Q: How can a small protein grip a surface that mixes greasy side chains, charged groups and a strand's exposed backbone? The target is a LytTR family DNA-binding domain-containing protein from Clostridium, and the binder is a 94-residue minibinder.

Target: MKIRLDIDSKLKDIFVDIRAPKLDKKVYEIMNLLEKERLEKLTAYRNSKIYLINIEDIYCFYTEARKVCLYTENESFYIKYTLLELEERLKGTSMIRASKGVIINMDKVLNFEQMFNGNLVVNFENGKKEYVSRRYLKNIKDYLNIGGN

Starting binder: NKKRKKLNPQGKLLSPKSMSEVMDELAEFQEYSILQAKHRGVPTKEVKKQQKVLKKEVKKAHEKDPNADVTIKFTIVKDKKTGEKIGVYIITVN

This is the structural model for those sequences.
Amino acid sequence: MKIRLDIDSKLKDIFVDIRAPKLDKKVYEIMNLLEKERLEKLTAYRNSKIYLINIEDIYCFYTEARKVCLYTENESFYIKYTLLELEERLKGTSMIRASKGVIINMDKVLNFEQMFNGNLVVNFENGKKEYVSRRYLKNIKDYLNIGGN
Amino acid sequence: NKKRKKLNPQGKLLSPKSMSEVMDELAEFQEYSILQAKHRGVPTKEVKKQQKVLKKEVKKAHEKDPNADVTIKFTIVKDKKTGEKIGVYIITVN
């Protein structure tokens, strides 16, 4: 098996091209490893109804009343994942643990505010705000460095 | 609807920070601002020019009233003249 790495700044995201003479067990094993690292949708609950939510539409995961919840642009839902499971499953994505009870979507962040008598605040594009605990600031720094050099 | 009533549950500090502490926090925030600008493909030259002015403004505000609520926001906006993305600092003193 040969591996070729082509870095092209014109690409918007990682593109994986699997070239093989036939679709066999080895190809399926590679595909399964890649998909295992990609949670794209999750099941959410609101008003006794079940929804399938795209990860990319989620602004924030948070805890409230001992439940793990999320909000999208205009709506909130509860889910049956823990924040720990979400952090592990969404590792390497824009989903960054920002405090003990909060995971934020860095793709939905409009700006940051530093309050010198308080915490760092994240302002989302939908007007909502979340705080970042000092303990978790490294996570945001690490994420921002991936694209920068 | 989100049920959260408070955006900053930690509240305000009981005593004012020293000038050294304020300047260290500013430097850290300015580092994040540069990282955010680079991540978003925004030129950093003008951001760094603003950082020099911002440093003076924060120092002045803290000297005037060490108990003042000083906040710094860094945001990326579209320049009305050129259409380019630019980074902008906003300082608020309450």

A: It has to make up for the water it displaces from each. All structures and outcomes here are computed, not measured.

Q: Binder loop residue Lys17 touches target Phe116 and hydrogen-bonds to its backbone, while Lys73, on the binder's first strand, lies against target Asn111 and Glu113. Assess whether Lys17 to Met with Lys73 to Ile damages binding.

A: It doesn't; predicted binding improves, and this becomes the reference, the best design so far and the base for further mutations. Met17 touches target Phe116 and Asn117, and Ile73 keeps the same neighbours. Either nonpolar replacement could be responsible.

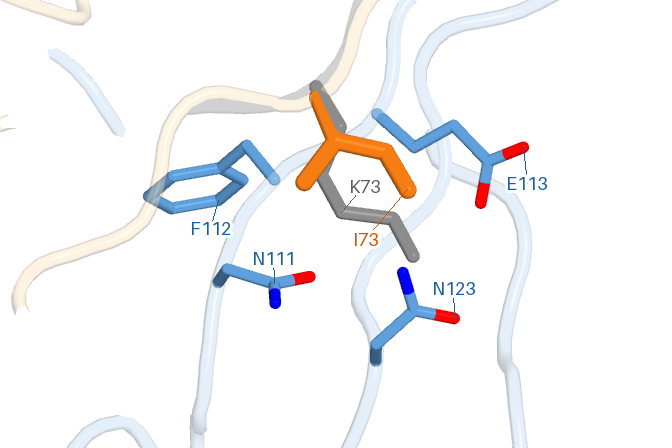
Lys73 to Ile near target Asn111 and Glu113, with the old side chain gray, the new one orange and target residues blue. The close-ups each come from a single predicted structure, whose polar contacts are dashed; a bond that most other predictions lack is treated as absent in the text.

Q: Binder Gln10, in a loop, has no lasting target contact. If we mutate Gln10 to Asn, do we lose affinity?

A: No, predicted affinity is kept, and the reference stays. The shorter amide finds no partner either.

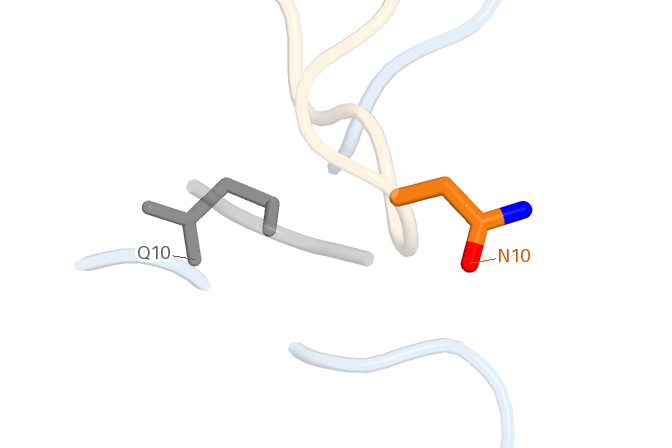
Gln10 to Asn, with no target residue close enough to draw.

Q: Leu35, on the binder's first helix, rests against target Lys141, Leu144 and Asn145. True or false: Leu35 to His binds less tightly than the reference.

A: True, it is predicted to bind less tightly. No reliable bound arrangement emerges, but polar histidine may suit that leucine and the lysine's hydrocarbon stem poorly.

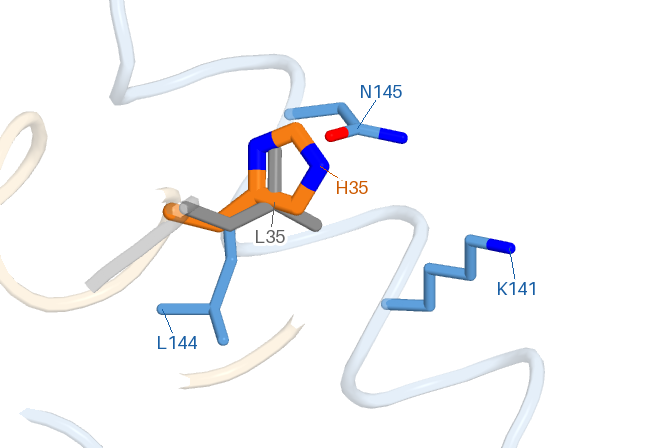
Leu35 to His beside target Lys141, Leu144 and Asn145.

Q: Binder helix residue Leu26 touches target Phe116, and binder Phe74 pairs backbones with target Phe112. Assess whether Leu26 to Phe with Phe74 to Val damages binding.

A: It does; modelled binding suffers badly, and the binder's placement is uncertain. Crowding at 26 or lost bulk at 74 could contribute, but this trial cannot separate them.

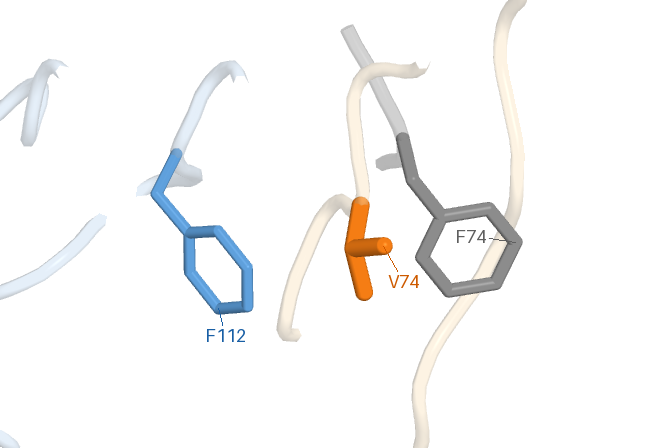
Phe74 to Val beside target Phe112.

Q: On the binder's helix, Glu25 hydrogen-bonds to target Gln114 and touches Phe116; on its strand, Thr71 meets target Met115. If we mutate Glu25 to Tyr and Thr71 to Tyr, do we lose affinity?

A: Yes, predicted affinity falls. The tyrosines still touch target Phe116 and Met115 respectively, but the hydrogen bond disappears, which may explain part of the loss.

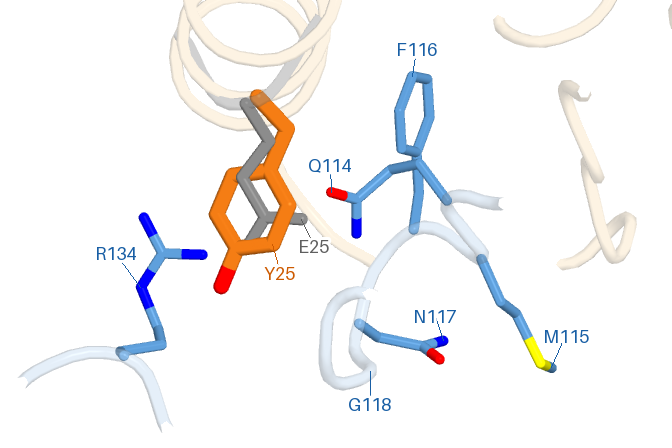
Glu25 to Tyr near target Gln114, Phe116 and Arg134.

Q: In the binder's first helix, Phe29 nestles against target Phe112, Glu113, Gln114 and Leu120, while Arg40 grazes target Leu110. True or false: Phe29 to Leu with Arg40 to Lys weakens binding.

A: True, expected binding is far weaker, with no dependable placement. Losing the well-surrounded ring seems the likelier cause, though neither mutation is tested alone.

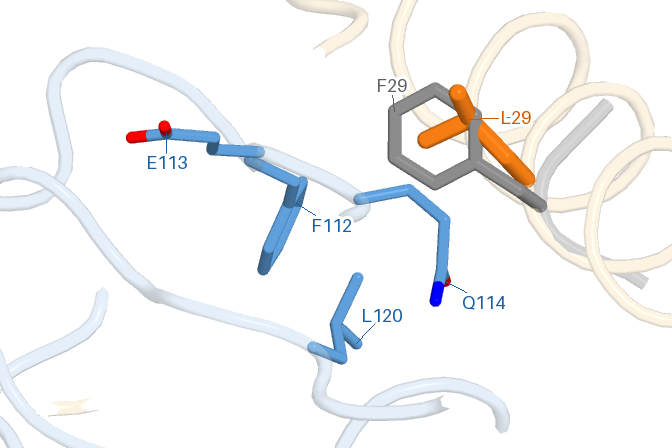
Phe29 to Leu among target Phe112, Glu113, Gln114 and Leu120.

Q: Binder His39, late in that helix, contacts target Tyr143, Leu144 and Gly147. Assess whether His39 to Gln damages binding.

A: It does; predicted binding suffers greatly, leaving no trustworthy contacts to inspect. Glutamine can also hydrogen-bond, so the flat ring's shape probably matters.

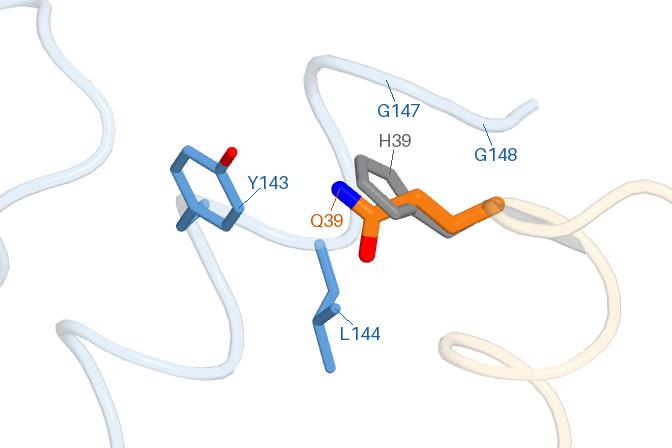
His39 to Gln, overlaid near target Tyr143, Leu144 and Gly147.

Q: Binder Leu26 and second-helix Val58 both touch target Phe116. If we mutate Leu26 to Pro and Val58 to Leu, do we lose affinity?

A: Yes, computed affinity falls. Pro26 only brushes target Gln114, Leu58 has no stable contact, and the binder shifts, taking its Val22 and Glu25 off target Phe116. Proline may distort the helix, though Leu58 could share the blame.

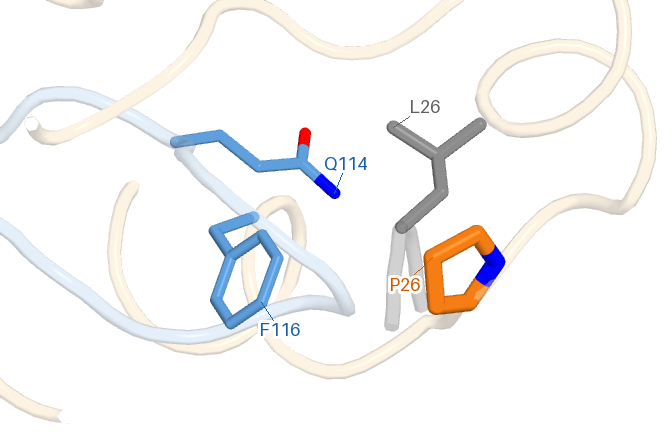
Leu26 to Pro near target Gln114 and Phe116.

Q: True or false: mutating binder Leu26 to Arg alone, at that same contact with target Phe116, loosens binding.

A: True, the variant is predicted to bind less tightly. Arg26 hydrogen-bonds to target Gln114, but the binder shifts, and its Met17 and Val22 leave target Phe116. A new polar bond apparently cannot replace nonpolar cover around that ring.

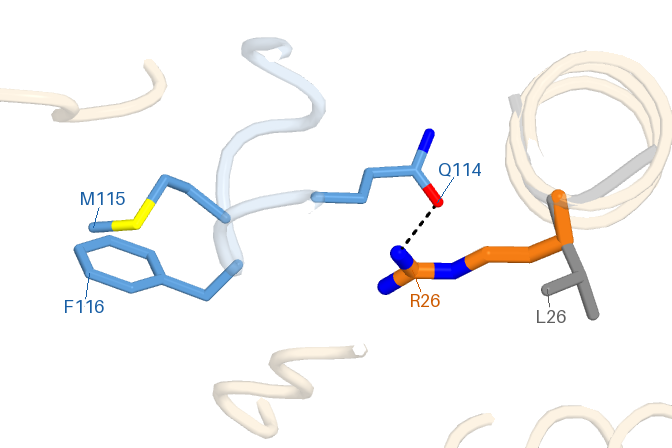
Leu26 to Arg near target Gln114, Met115 and Phe116.

Q: Binder loop residue Leu14 has no regular partner on the target. Assess whether Leu14 to Phe damages binding.

A: It doesn't; modelled binding is stable. The ring finds no partner either, and the reference is unchanged.

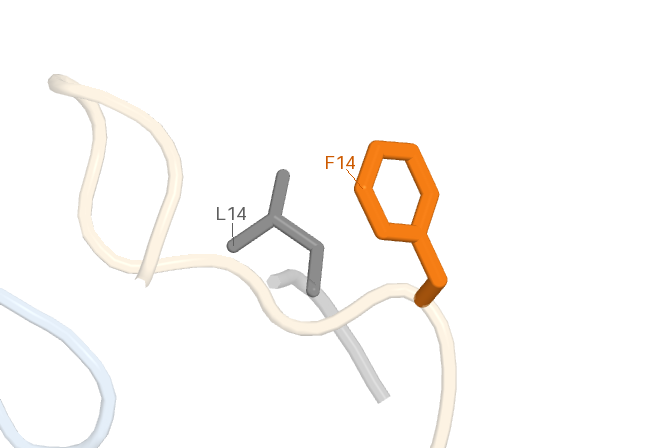
Leu14 to Phe, with no target residue within drawing range.

Q: If we mutate binder Gln10 to Thr, at the loop position lacking firm contacts, do we lose affinity?

A: No, predicted affinity holds. Thr10 skims target Asn117, Gly118 and Asn119, probably too lightly to matter, and is not carried forward.

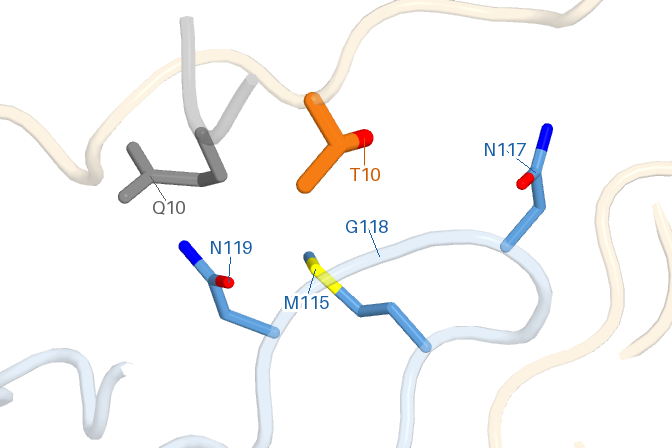
Gln10 to Thr near target Asn117, Gly118 and Asn119.

Q: Binder Phe74 meets target Phe112 through a backbone hydrogen bond. True or false: Phe74 to Arg binds less tightly than the reference.

A: True, far less tightly in the prediction, with no credible bound structure. Arginine has the same backbone, so that bond alone doesn't explain it. The ring may support the binder's own fold.

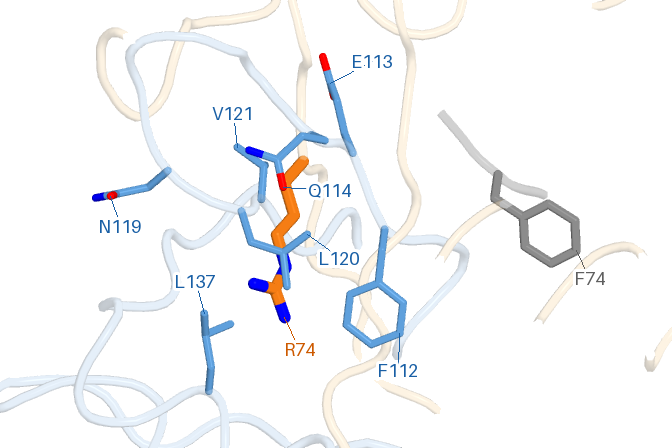
Phe74 to Arg, overlaid near target Phe112, Gln114 and Leu120.

Q: Binder Gln36, on the first helix, lies against target Phe112. Assess whether Gln36 to Leu damages binding.

A: It doesn't; predicted binding improves, making this the reference. Leu36 keeps the contact, and a hydrocarbon probably suits the aromatic ring better than an amide. Binder Tyr32 now also reaches that ring, binder Thr71 meets target Glu113, and binder Arg40 hydrogen-bonds to the backbone of target Met106.

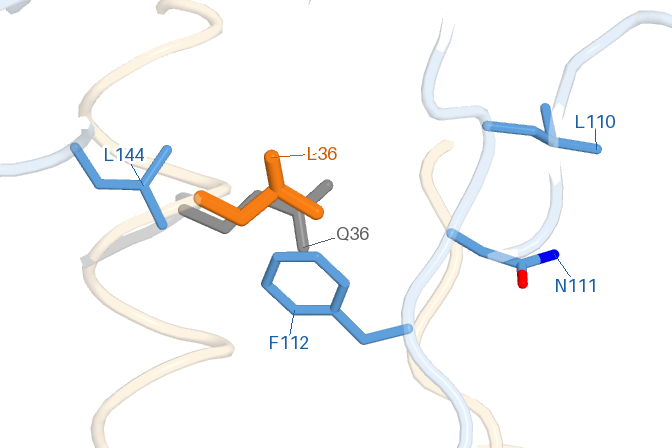
Gln36 to Leu near target Leu110, Phe112 and Leu144.

Q: If we mutate binder Phe74 to Trp, keeping an aromatic residue at the backbone pairing with target Phe112, do we lose affinity?

A: Yes, expected affinity falls. The pairing survives, but binder Glu28 loses its salt bridge to target Arg134. The larger ring may disturb how the binder's helix sits.

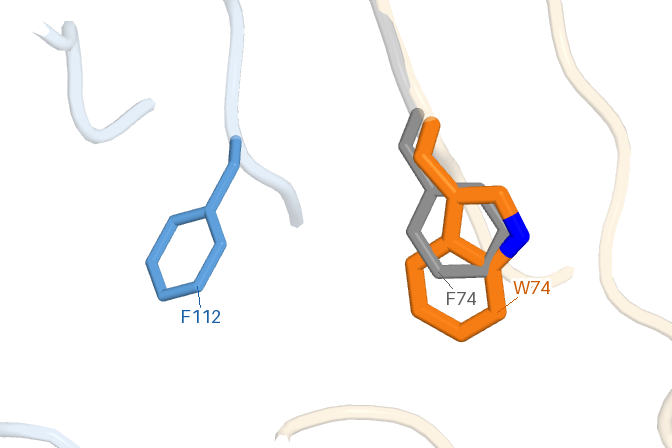
Phe74 to Trp beside target Phe112.

Q: Binder Phe29 covers the patch around target Phe112 and Leu120, and binder His39 the one around target Leu144. True or false: Phe29 to Tyr with His39 to Ile weakens binding.

A: True, predicted binding is much weaker, and the placement unresolved. Burying a hydroxyl, removing histidine's ring, or both could be costly.

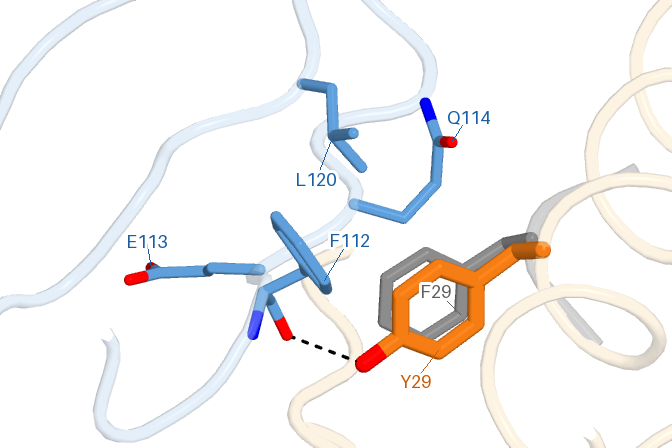
Phe29 to Tyr among target Phe112, Glu113, Gln114 and Leu120.

Q: Binder Glu28 forms a salt bridge with target Arg134, next to binder Phe29 on its patch. Assess whether Glu28 to Gln with Phe29 to Asp damages binding.

A: It does; computed binding suffers severely, with no convincing complex. One mutation removes a paired charge and the other puts a charge by greasy residues, so both are plausible causes.

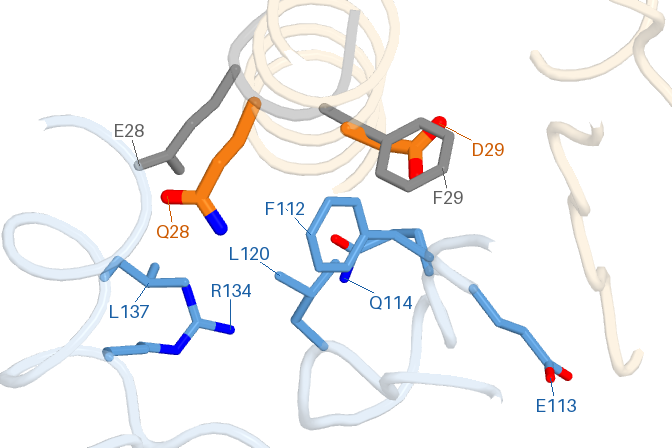
Glu28 to Gln and Phe29 to Asp near target Phe112, Leu120 and Arg134.

Q: Lys2 and Lys5, in the binder's opening loop, make no persistent target contact. If we mutate Lys2 to Arg and Lys5 to Arg, do we lose affinity?

A: No, predicted affinity is about the same, and the reference stays. Arg2 touches target Tyr62 and forms a salt bridge with target Glu130, binder Leu13 meets target Asn117, and Arg5 stays free. The cost of pinning a flexible end may offset these contacts.

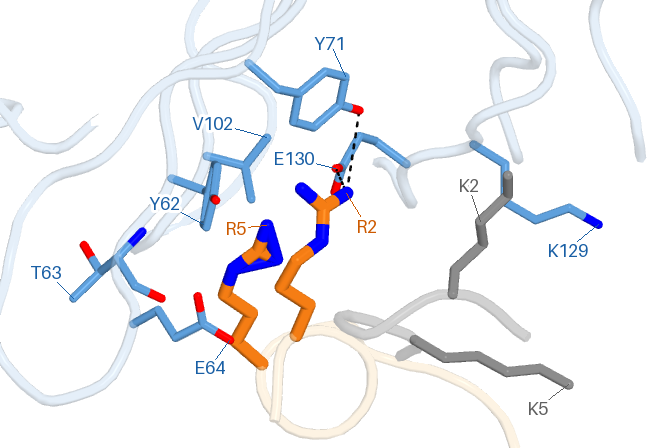
Lys2 to Arg and Lys5 to Arg, with target Tyr62 and Glu130.

Q: Binder Tyr32 touches target Phe112, Leu137 and Lys141, while His62, on the binder's second helix, has no consistent target contact. True or false: Tyr32 to Leu with His62 to Phe binds less tightly than the reference.

A: False; it is predicted to bind more tightly and becomes the reference. Leu32 fits against target Phe112, Leu120 and Leu137, and Phe62 reaches target Phe116. Binder Glu25 gains a hydrogen bond to target Gln114, and binder Glu28 a salt bridge to target Lys141. Better nonpolar packing at either position could explain the gain.

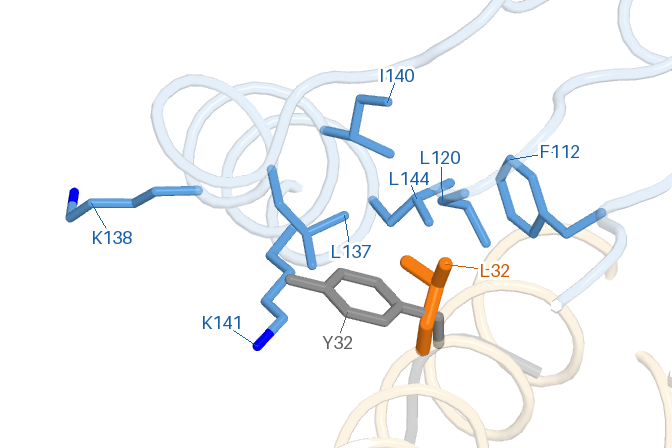
Tyr32 to Leu among target Phe112, Leu120, Leu137 and Lys141.

Q: Which design ranks highest overall?

A: The one carrying Lys17 to Met, Tyr32 to Leu, Gln36 to Leu, His62 to Phe and Lys73 to Ile. Its predicted binding is far better than the start's, and its interface is modelled with confidence.

Best binder: NKKRKKLNPQGKLLSPMSMSEVMDELAEFQELSILLAKHRGVPTKEVKKQQKVLKKEVKKAFEKDPNADVTIIFTIVKDKKTGEKIGVYIITVN

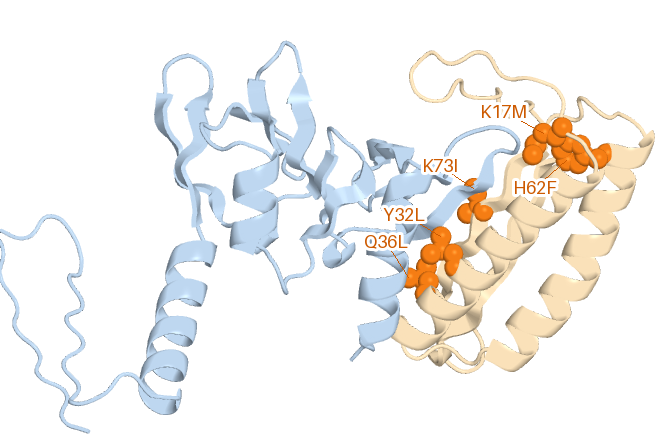
The whole complex, with the target pale blue, the binder pale orange and side chains that differ from the start as orange spheres.

Q: What does this target want from a binder?

A: The predictions favor nonpolar cover in two places. Target Phe116 is surrounded by binder Met17, Val22, Leu26, Val58, Phe62, Val70 and Ile72. The target surface of Phe112, Leu120, Leu137 and Leu144 takes a binder helix bearing Phe29, His39 and leucines at 32, 35 and 36.

Alongside, binder Ile72 and Phe74 pair backbones with target Gln114 and Phe112, and binder glutamates at 25, 28 and 31 complement target Arg134 and Lys141.

The predictions disfavor arginine at binder position 26, histidine at 35, glutamine at 39, and a charged or larger side chain at 74. Replacing Phe29 also looks risky, although that evidence comes only from paired mutations. The mutations tried at loop positions 2, 5, 10 and 14 offer little.